# Reading a nanobody interface on a bacterial monooxygenase

## The surface to be covered

The patch of target that this binder covers is mixed: a greasy groove lined by helix, strand and loop residues, with acidic side chains along one edge and a basic one nearby. The target is an antibiotic biosynthesis monooxygenase from Alphaproteobacteria, possibly one domain of a longer protein. The binder is a nanobody, numbered here sequentially along the chain.

Target sequence: MTAHIIETVTFRLEDGVSKQRFLETVAASTEFIKNRPGFIARRLSCGEDGTWVEHIEWATLEAAQSAAAALPKTESVRPFLDCINGPSAVLRHSVLAVSA

Starting nanobody sequence: QVQLAETGGGLVQPGGARTLSCAASESSLRIYGMGWYRQAPGKPRELVAEISLLGATFYGDSLKGRFTISRDNAANTVNLQMNNLAPEDTALYYCNALIRKGGKLRDYWGQGTQVTVSS

The predicted pose of the binder on its target:
């Protein structure tokens, strides 16, 4: 029995980046993430205050960490990363305890 | 030119603690990752800790738990908290940042700050 890992990232967009412009960049990030070993599921949401939440389920912590290491070096996702205000980003990994 | 300024090095007793800090010289830089490497005499440079643009952290083997990387609200500054230091941790500690400048993604390095753990 393998405990899956939940990766959450909360972040805000850079000044001047619209929701529509950001969503145009998300497609390339989806292609990158879904093709990583150990990927299970991704949900990306936005609150009324402009705070985005990235929720990714991974088979193992090693899979999550490998993808995170590769992400900044993957040219196809650079527009996605450039939309994100880095200082606002908070990432956490946790062990999936309940799924319903 | 990008400059990385390390502070916090010095002499420390075994079992002691130290915080290293690193700041990038220009606040307008696009920093994709920032962290620390170390090099002991006669050994290759090795990863100590790194934190990415989105907040992912990476540690050298067996260092997690003793060493903690964090960043201030400004992404241009990172701190390394080192606890329970041992003589084996004696090394020159280099700040590193992964920066895209002029369309190129490159690693930048500080001059290094010495941490010496006396036996």
């Amino acid at each position: 029995m393998t405990a899956h890992i939940i990766e959450t990232v909360t972040f805000r967009l850079e000044d001047g980046v619209s929701k529509q412009r950001f969503l145009e960049t998300v497609a390339a990030s989806t292609e990158f993430i879904k093709n990583r070993p150990g990927f299970i599921a991704r949900r990306l949401s936005c609150g009324e205050d402009g705070t985005w939440v990235e929720h990714i389920e991974w088979a193992t912590l090693e899979a999550a960490q490998s993808a995170a290491a590769a992400l900044p070096k993957t040219e196809s996702v650079r527009p996605f990363l450039d939309c994100i205000n880095g200082p606002s980003a908070v990432l956490r990994h946790s062990v999936l305890a309940v799924s319903a | 030119q990008v400059q990385l300024a390390e502070t916090g090095g010095g002499l420390v007793q075994p079992g002691g603690a130290r915080t290293l800090s690193c700041a990038a010289s220009e606040s307008s830089l696009r920093i994709y990752g920032m962290g620390w490497y170390r090099q002991a005499p006669g050994k290759p440079r090795e990863l100590v800790a790194e934190i990415s643009l989105l907040g992912a952290t990476f540690y050298g083997d067996s260092l997690k738990g003793r060493f903690t990387i964090s960043r201030d609200n400004a992404a241009n500054t990172v701190n390394l908290q080192m606890n329970n230091l041992a003589p084996e941790d004696t090394a020159l500690y280099y700040c590193n940042a992964l920066i895209r400048k002029g369309g190129k993604l490159r690693d930048y390095w500080g001059q290094g700050t010495q941490v010496t753990v006396s036996s």

Everything below is computed, not measured: a structure prediction model scores each interface, and that score, not an assay, labels each effect.

In the starting model, the binder's CDR1 meets the acidic edge. Arg30 forms salt bridges with target Glu14 and Asp82, and its side chain hydrogen-bonds to the backbone of Leu81, Asp82 and Ile84. Tyr32 rests on target Pro72 and Leu81 and hydrogen-bonds to Asp82. In CDR2, Leu53 covers target Leu81 and Gly86, Leu54 covers Leu81 and Ile84, and Phe58 lies on Gln65, Ala68 and Ala69. In CDR3, Arg100 pairs with target Glu75 but sits close to the like-charged Arg78, while Leu105 touches Lys73. From the framework, Arg71 hydrogen-bonds to the backbone of Gly86 and Ala89, and Ala75 touches Pro87.

This design is the first baseline. An edit is carried forward only when its trial beats the baseline.

## Three loops across the groove

Trial 1. What does the model predict for Tyr32Trp + Ala56Gly + Phe58Tyr + Arg100Leu, spread over all three CDRs?

Result: predicted affinity decreases sharply, and the baseline stays. Tyr32, Phe58 and Arg100 all hold target contacts in the baseline, whereas Ala56 only grazes Ala68 and Leu91. The model cannot place the variant reliably, so its new contacts are unreadable. The added bulk of Trp32 may be hard to fit, but no single edit can be blamed.

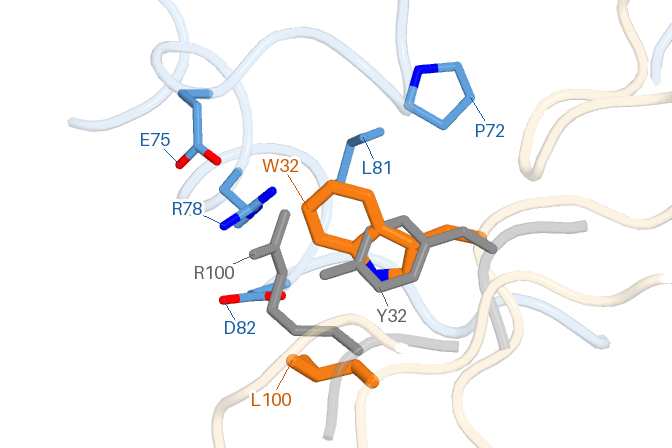
Close-up of Tyr32Trp and Arg100Leu near target Pro72, Glu75, Arg78, Leu81 and Asp82, with the old side chains gray, the new ones orange and the target's residues blue. Each close-up shows one of several predicted models, with close polar atoms joined by dashes; some don't hold up in repeat predictions, and the text doesn't count them.

Trial 2. How does Leu53Phe + Leu54Gly + Gly55Arg + Leu105Phe fare, with three neighbors in CDR2 and one residue in CDR3 changed?

Result: the variant scores far below the baseline, which is kept. Leu54 covers target Leu81 and Ile84, and glycine has no side chain to do the same, a likely part of the loss. The other three edits may contribute too, and the variant has no dependable pose to separate them.

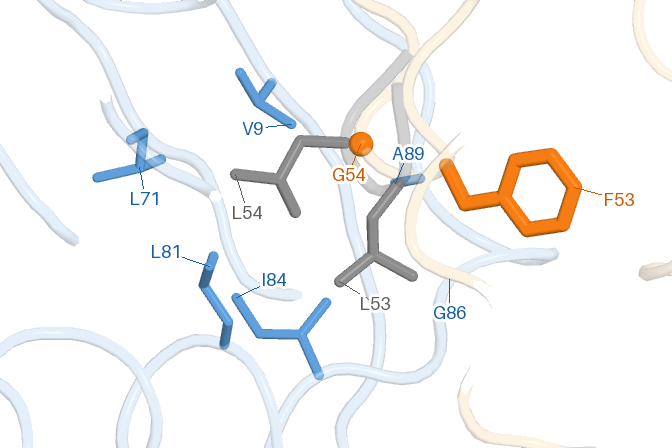
Close-up of Leu54Gly and Leu53Phe, laid onto the earlier design's pose, near target Val9, Leu71, Leu81, Ile84, Gly86 and Ala89.

Trial 3. Would Leu53Phe + Gly55Tyr + Ala56Val + Leu105Ser strengthen or weaken the fit?

Result: predicted binding is greatly reduced, and the baseline is unchanged. Here the contacts can be read. Phe53 keeps target Leu81 and Gly86, Val56 gains firmer contact with Ala68 and Leu91, and Ser105 moves from Lys73 to Arg78. Yet the whole pose shifts, and the unedited Leu54 loses both Leu81 and Ile84. That lost greasy contact plausibly outweighs the gains, though the edits cannot be told apart.

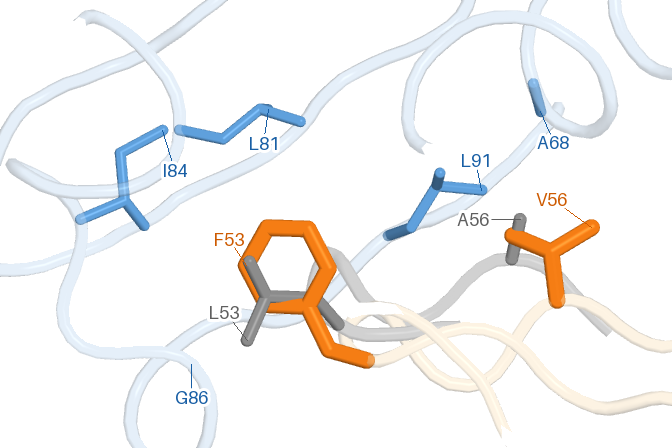
Close-up of Leu53Phe and Ala56Val near target Ala68, Leu81, Ile84, Gly86 and Leu91.

## Around Pro72 and Arg78

Trial 4. What does the single edit Ser52Thr, in CDR2, do?

Result: predicted affinity increases, and Thr52 joins the baseline. Ser52 has no steady target contact, while Thr52 packs against Pro72. Tyr32 gives up its own contact with Pro72 in exchange. The extra methyl group of threonine probably suits the nonpolar proline ring.

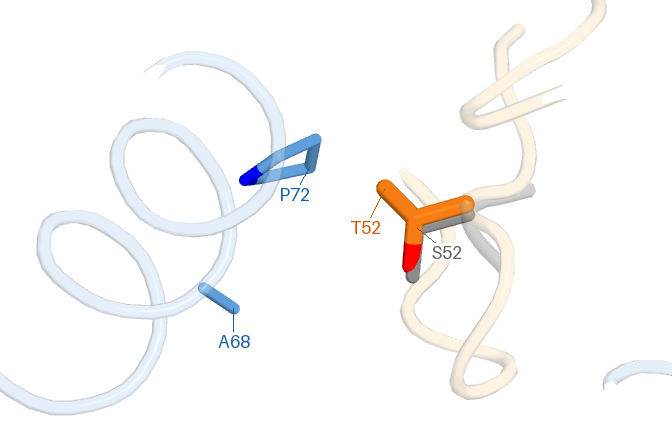
Close-up of Ser52Thr near target Ala68 and Pro72.

Trial 5. In CDR3, what follows from Arg100Tyr alone?

Result: the variant scores above the baseline and replaces it. Arg100 gives up its salt bridge with target Glu75, but Tyr100 still packs on Arg78, and Leu98 now reaches Pro72. Removing a positive charge from beside Arg78 likely helps more than losing the Glu75 pair hurts.

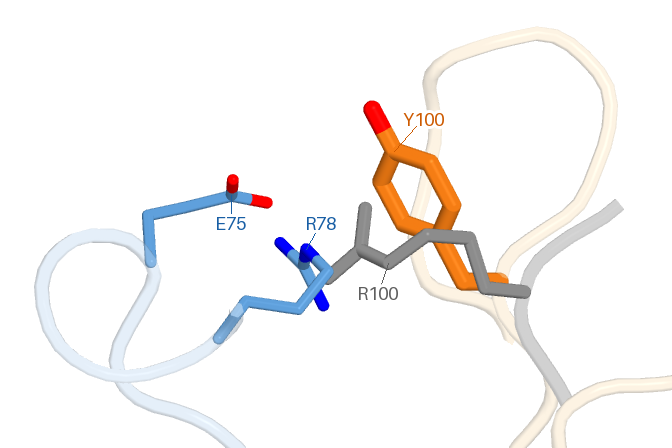
Close-up of Arg100Tyr near target Glu75 and Arg78.

## Tyr32 and its CDR2 neighbors

Trial 6. What becomes of the interface with Tyr32Leu + Leu53Phe + Leu54Arg + Ala56Glu?

Result: computed binding goes down by a wide margin, so nothing is carried forward. In the baseline, Tyr32 now packs on target Arg78 and Leu81 and hydrogen-bonds to Asp82, a bond leucine cannot make. Leu54 still covers Leu81 and Ile84, where a charged arginine would be a poor match for greasy neighbors. Without a trustworthy pose, the damage cannot be divided among the edits.

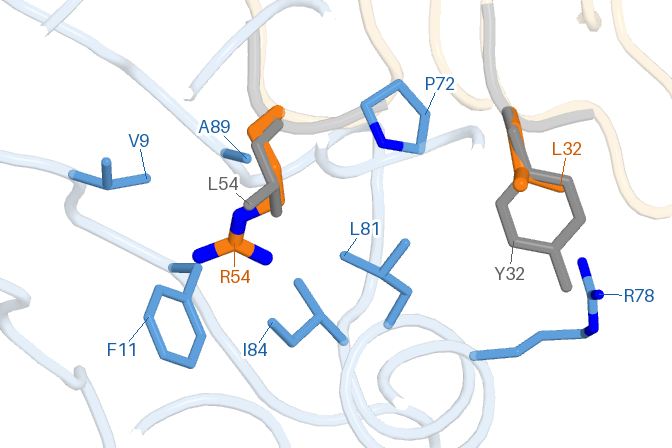
Close-up of Leu54Arg and Tyr32Leu, laid onto the earlier design's pose, near target Val9, Phe11, Pro72, Arg78, Leu81, Ile84 and Ala89.

Trial 7. Can the same region take Tyr32Asp + Gly55His + Ala56Ser + Phe58Leu?

Result: predicted binding is heavily reduced, and the baseline holds. Asp32 would put a negative charge where Tyr32 meets target Asp82, so repulsion is a reasonable suspicion. Phe58, the cover over Gln65, Ala68 and Ala69, also shrinks to leucine. The model settles on no clear pose, leaving each edit's share unknown.

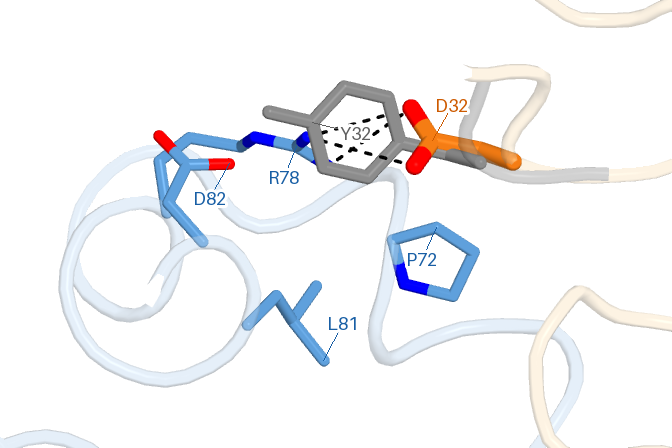
Close-up of Tyr32Asp near target Pro72, Arg78, Leu81 and Asp82.

## The acidic edge and CDR3

Trial 8. What is the combined effect of Leu29Ile + Arg30Lys in CDR1 and Tyr100Lys + Leu105Val in CDR3?

Result: predicted affinity increases, and all four edits enter the baseline. Lys30 keeps the salt bridge with target Glu14 and the side-chain hydrogen bonds to the backbone of Leu81, Asp82 and Ile84, but drops the salt bridge with Asp82. Lys100 takes up that pairing instead. Val105 trades Lys73 for Arg78, Leu53 gains Ile84, and Leu54 gains Val9, while Leu98 leaves Pro72. Ile29 touches nothing steadily. Sharing the two acids between two lysines may help, but the trial does not show which edit matters.

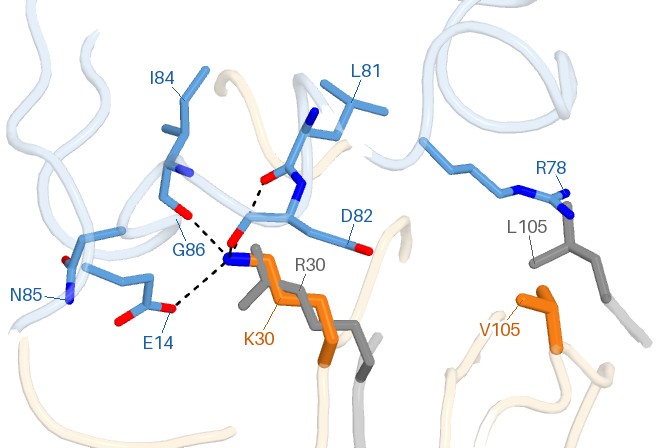
Close-up of Arg30Lys and Leu105Val near target Glu14, Arg78, Leu81, Asp82, Ile84, Asn85 and Gly86.

Trial 9. How much changes with Lys100Gly?

Result: predicted binding is essentially unchanged, and Lys100 stays. Gly100 has no steady target contact, so the salt bridge with Asp82 disappears, as does Tyr32's packing on that residue. The Lys100 pairing therefore seems to add little by itself, perhaps because Asp82 remains well served by CDR1.

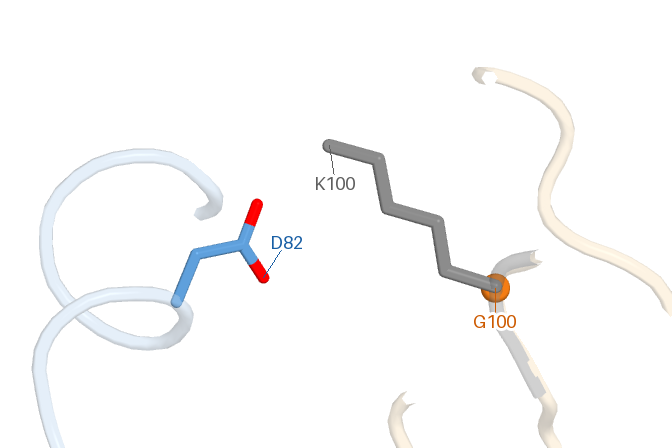
Close-up of Lys100Gly near target Asp82.

Trial 10. Does the shape of a greasy side chain matter in Leu53Ile?

Result: the variant scores level with the baseline, which is retained. Ile53 still packs on target Leu81 and Gly86 but loses Ile84. Tyr32 also stops packing on Asp82, and Leu54 leaves Val9. Isoleucine is as large and nonpolar as leucine, which probably explains the small net effect.

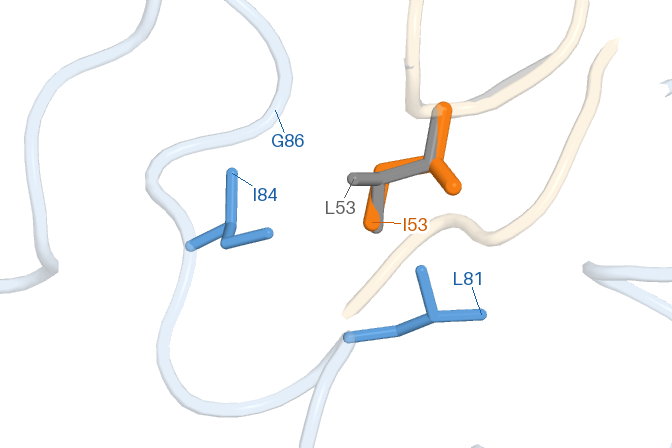
Close-up of Leu53Ile near target Leu81, Ile84 and Gly86.

Trial 11. What does Lys30Leu do at the acidic edge?

Result: computed binding goes down, plainly though not drastically, and Lys30 is kept. Leu30 still packs on target Asp82, but the salt bridge with Glu14 and the hydrogen bonds to the backbone of Leu81, Asp82 and Ile84 are gone. A nonpolar side chain can supply neither, the likely reason for the drop.

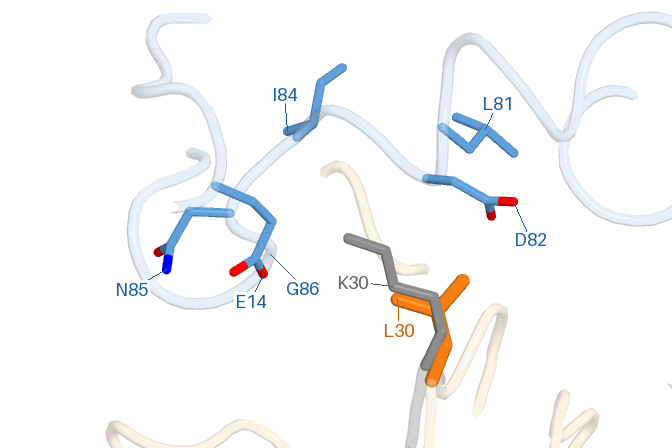
Close-up of Lys30Leu near target Glu14, Leu81, Asp82, Ile84, Asn85 and Gly86.

Trial 12. Where does Lys30Arg + Thr52Ser + Leu53Phe + Lys100Arg lead?

Result: predicted affinity decreases steeply, and the baseline stands. The contacts do not account for this. Arg30 pairs with both Glu14 and Asp82, though its backbone hydrogen bonds vanish; Phe53 keeps all of leucine's contacts, and Arg100 keeps Asp82. Ser52 only grazes Pro72, a modest loss beside so large a fall.

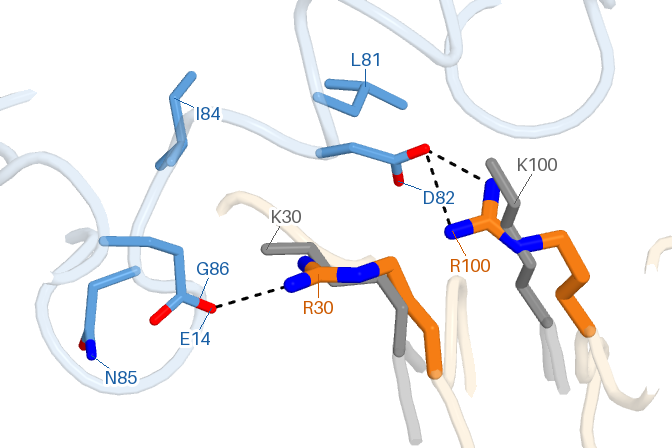
Close-up of Lys30Arg and Lys100Arg near target Glu14, Leu81, Asp82, Ile84, Asn85 and Gly86.

## CDR1 and CDR2 together

Trial 13. What is predicted for Lys30His + Leu54Gln + Gly55Leu + Phe58Ile?

Result: the variant scores far below the baseline, and no edit is adopted. Leu54 now packs on target Val9, Leu81 and Ile84, a nonpolar setting where glutamine's polar end is probably unwelcome. Lys30 and Phe58 are contact residues as well, and with the pose unresolved their shares stay open.

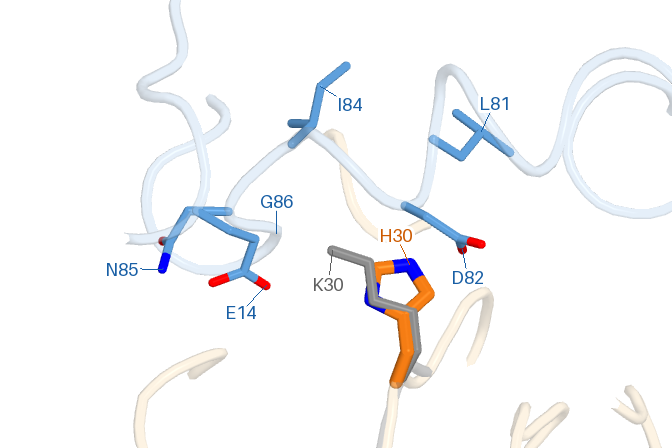
Close-up of Lys30His, laid onto the earlier design's pose, near target Glu14, Leu81, Asp82, Ile84, Asn85 and Gly86.

Trial 14. Is Lys30Arg + Tyr32Phe + Leu53Thr + Gly55Pro tolerated?

Result: predicted binding is reduced by a large amount, and the baseline remains. Phe32 keeps the aromatic ring but lacks the hydroxyl needed for the hydrogen bond to target Asp82, one plausible cost. Thr53 is also smaller and more polar than the leucine over Leu81, Ile84 and Gly86. The pose is too uncertain to say more.

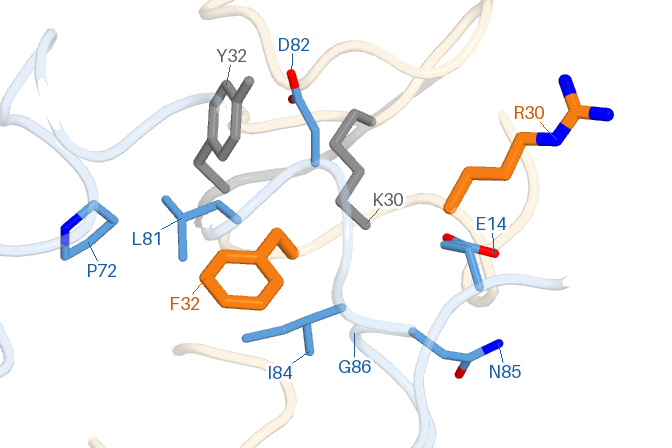
Close-up of Tyr32Phe and Lys30Arg near target Glu14, Pro72, Leu81, Asp82, Ile84, Asn85 and Gly86.

Trial 15. Back in CDR3, does Leu98Phe alter the prediction?

Result: computed binding is about even with the baseline, and Leu98 is kept. Leu98 only brushes target Pro72 and Arg78, whereas Phe98 packs on Lys73 and Arg78. Tyr32 loses its packing on Asp82 meanwhile, so gain and loss may roughly cancel.

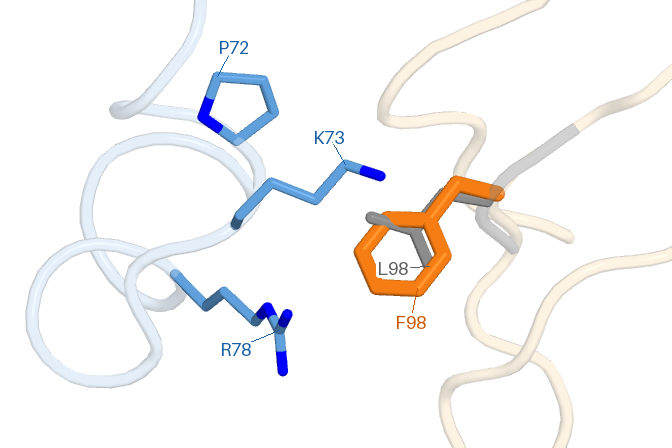
Close-up of Leu98Phe near target Pro72, Lys73 and Arg78.

Trial 16. How does the model judge Lys30Arg + Tyr32Asp + Leu53Glu + Gly55Asn?

Result: predicted affinity decreases severely, and the baseline is untouched. Asp32 and Glu53 add two negative charges near target Asp82 and the greasy groove, so repulsion and poor burial are likely. No firm pose emerges, and the edits cannot be ranked.

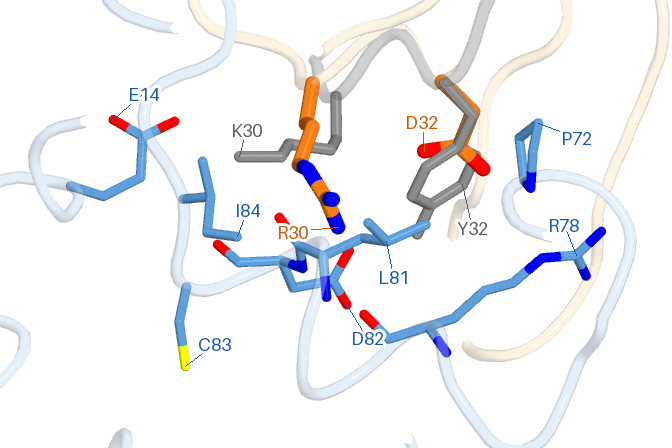
Close-up of Lys30Arg and Tyr32Asp, laid onto the earlier design's pose, near target Glu14, Pro72, Arg78, Leu81, Asp82, Cys83 and Ile84.

Trial 17. And Leu54Gln on its own?

Result: the variant scores far below the baseline, which keeps Leu54. With no other edit present, the loss belongs to this position. Leucine packs on target Val9, Leu81 and Ile84; glutamine is similar in length but polar, and probably pays a price for being buried there. The model finds no reliable pose for it.

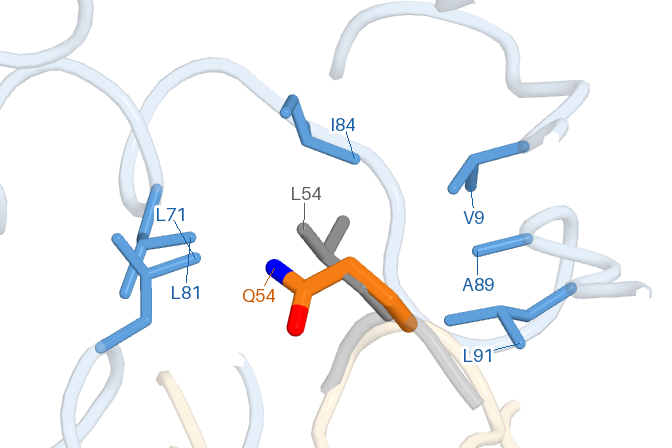
Close-up of Leu54Gln, laid onto the earlier design's pose, near target Val9, Leu71, Leu81, Ile84, Ala89 and Leu91.

## What this target wants from a binder

The best design overall is the one from trial 8. It differs from the start by Leu29Ile, Arg30Lys, Ser52Thr, Arg100Lys and Leu105Val, and its predicted affinity is far higher.

Final nanobody sequence: QVQLAETGGGLVQPGGARTLSCAASESSIKIYGMGWYRQAPGKPRELVAEITLLGATFYGDSLKGRFTISRDNAANTVNLQMNNLAPEDTALYYCNALIKKGGKVRDYWGQGTQVTVSS

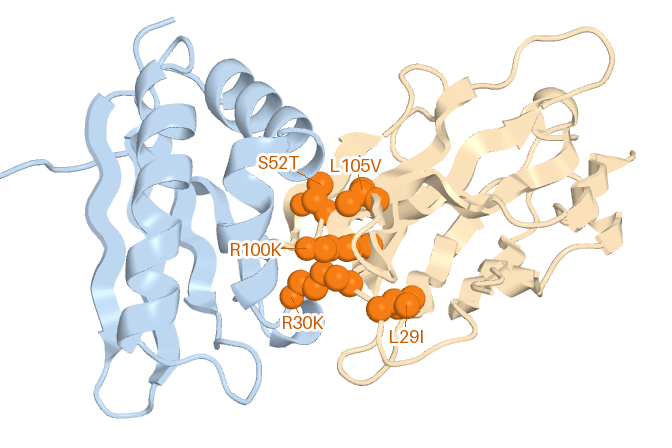
The whole final complex, with the target pale blue, the binder pale orange and the side chains that differ from the start shown as orange spheres.

The predictions favor a greasy center with a charged rim. Position 54 carries the clearest lesson: it needs a nonpolar side chain against target Val9, Leu81 and Ile84, and glutamine alone is enough to spoil the prediction. Position 53 accepts leucine or isoleucine equally; phenylalanine, threonine and glutamate appear there only in losing groups, so their own effects are unproven.

At position 30, a long, positively charged side chain suits Glu14 and the nearby backbone, and leucine is predicted to be worse. Lysine and arginine are never compared alone. Position 52 favors threonine over serine, against Pro72. Position 100 is more forgiving: tyrosine improves on arginine, and glycine matches lysine.

Tyr32 and Phe58 are best kept, with caution, since every replacement tried loses but always in company. The same doubt covers changes at Gly55 and Ala56. Above all, the predictions advise against placing polar or charged groups in the greasy groove, or negative charge beside Asp82.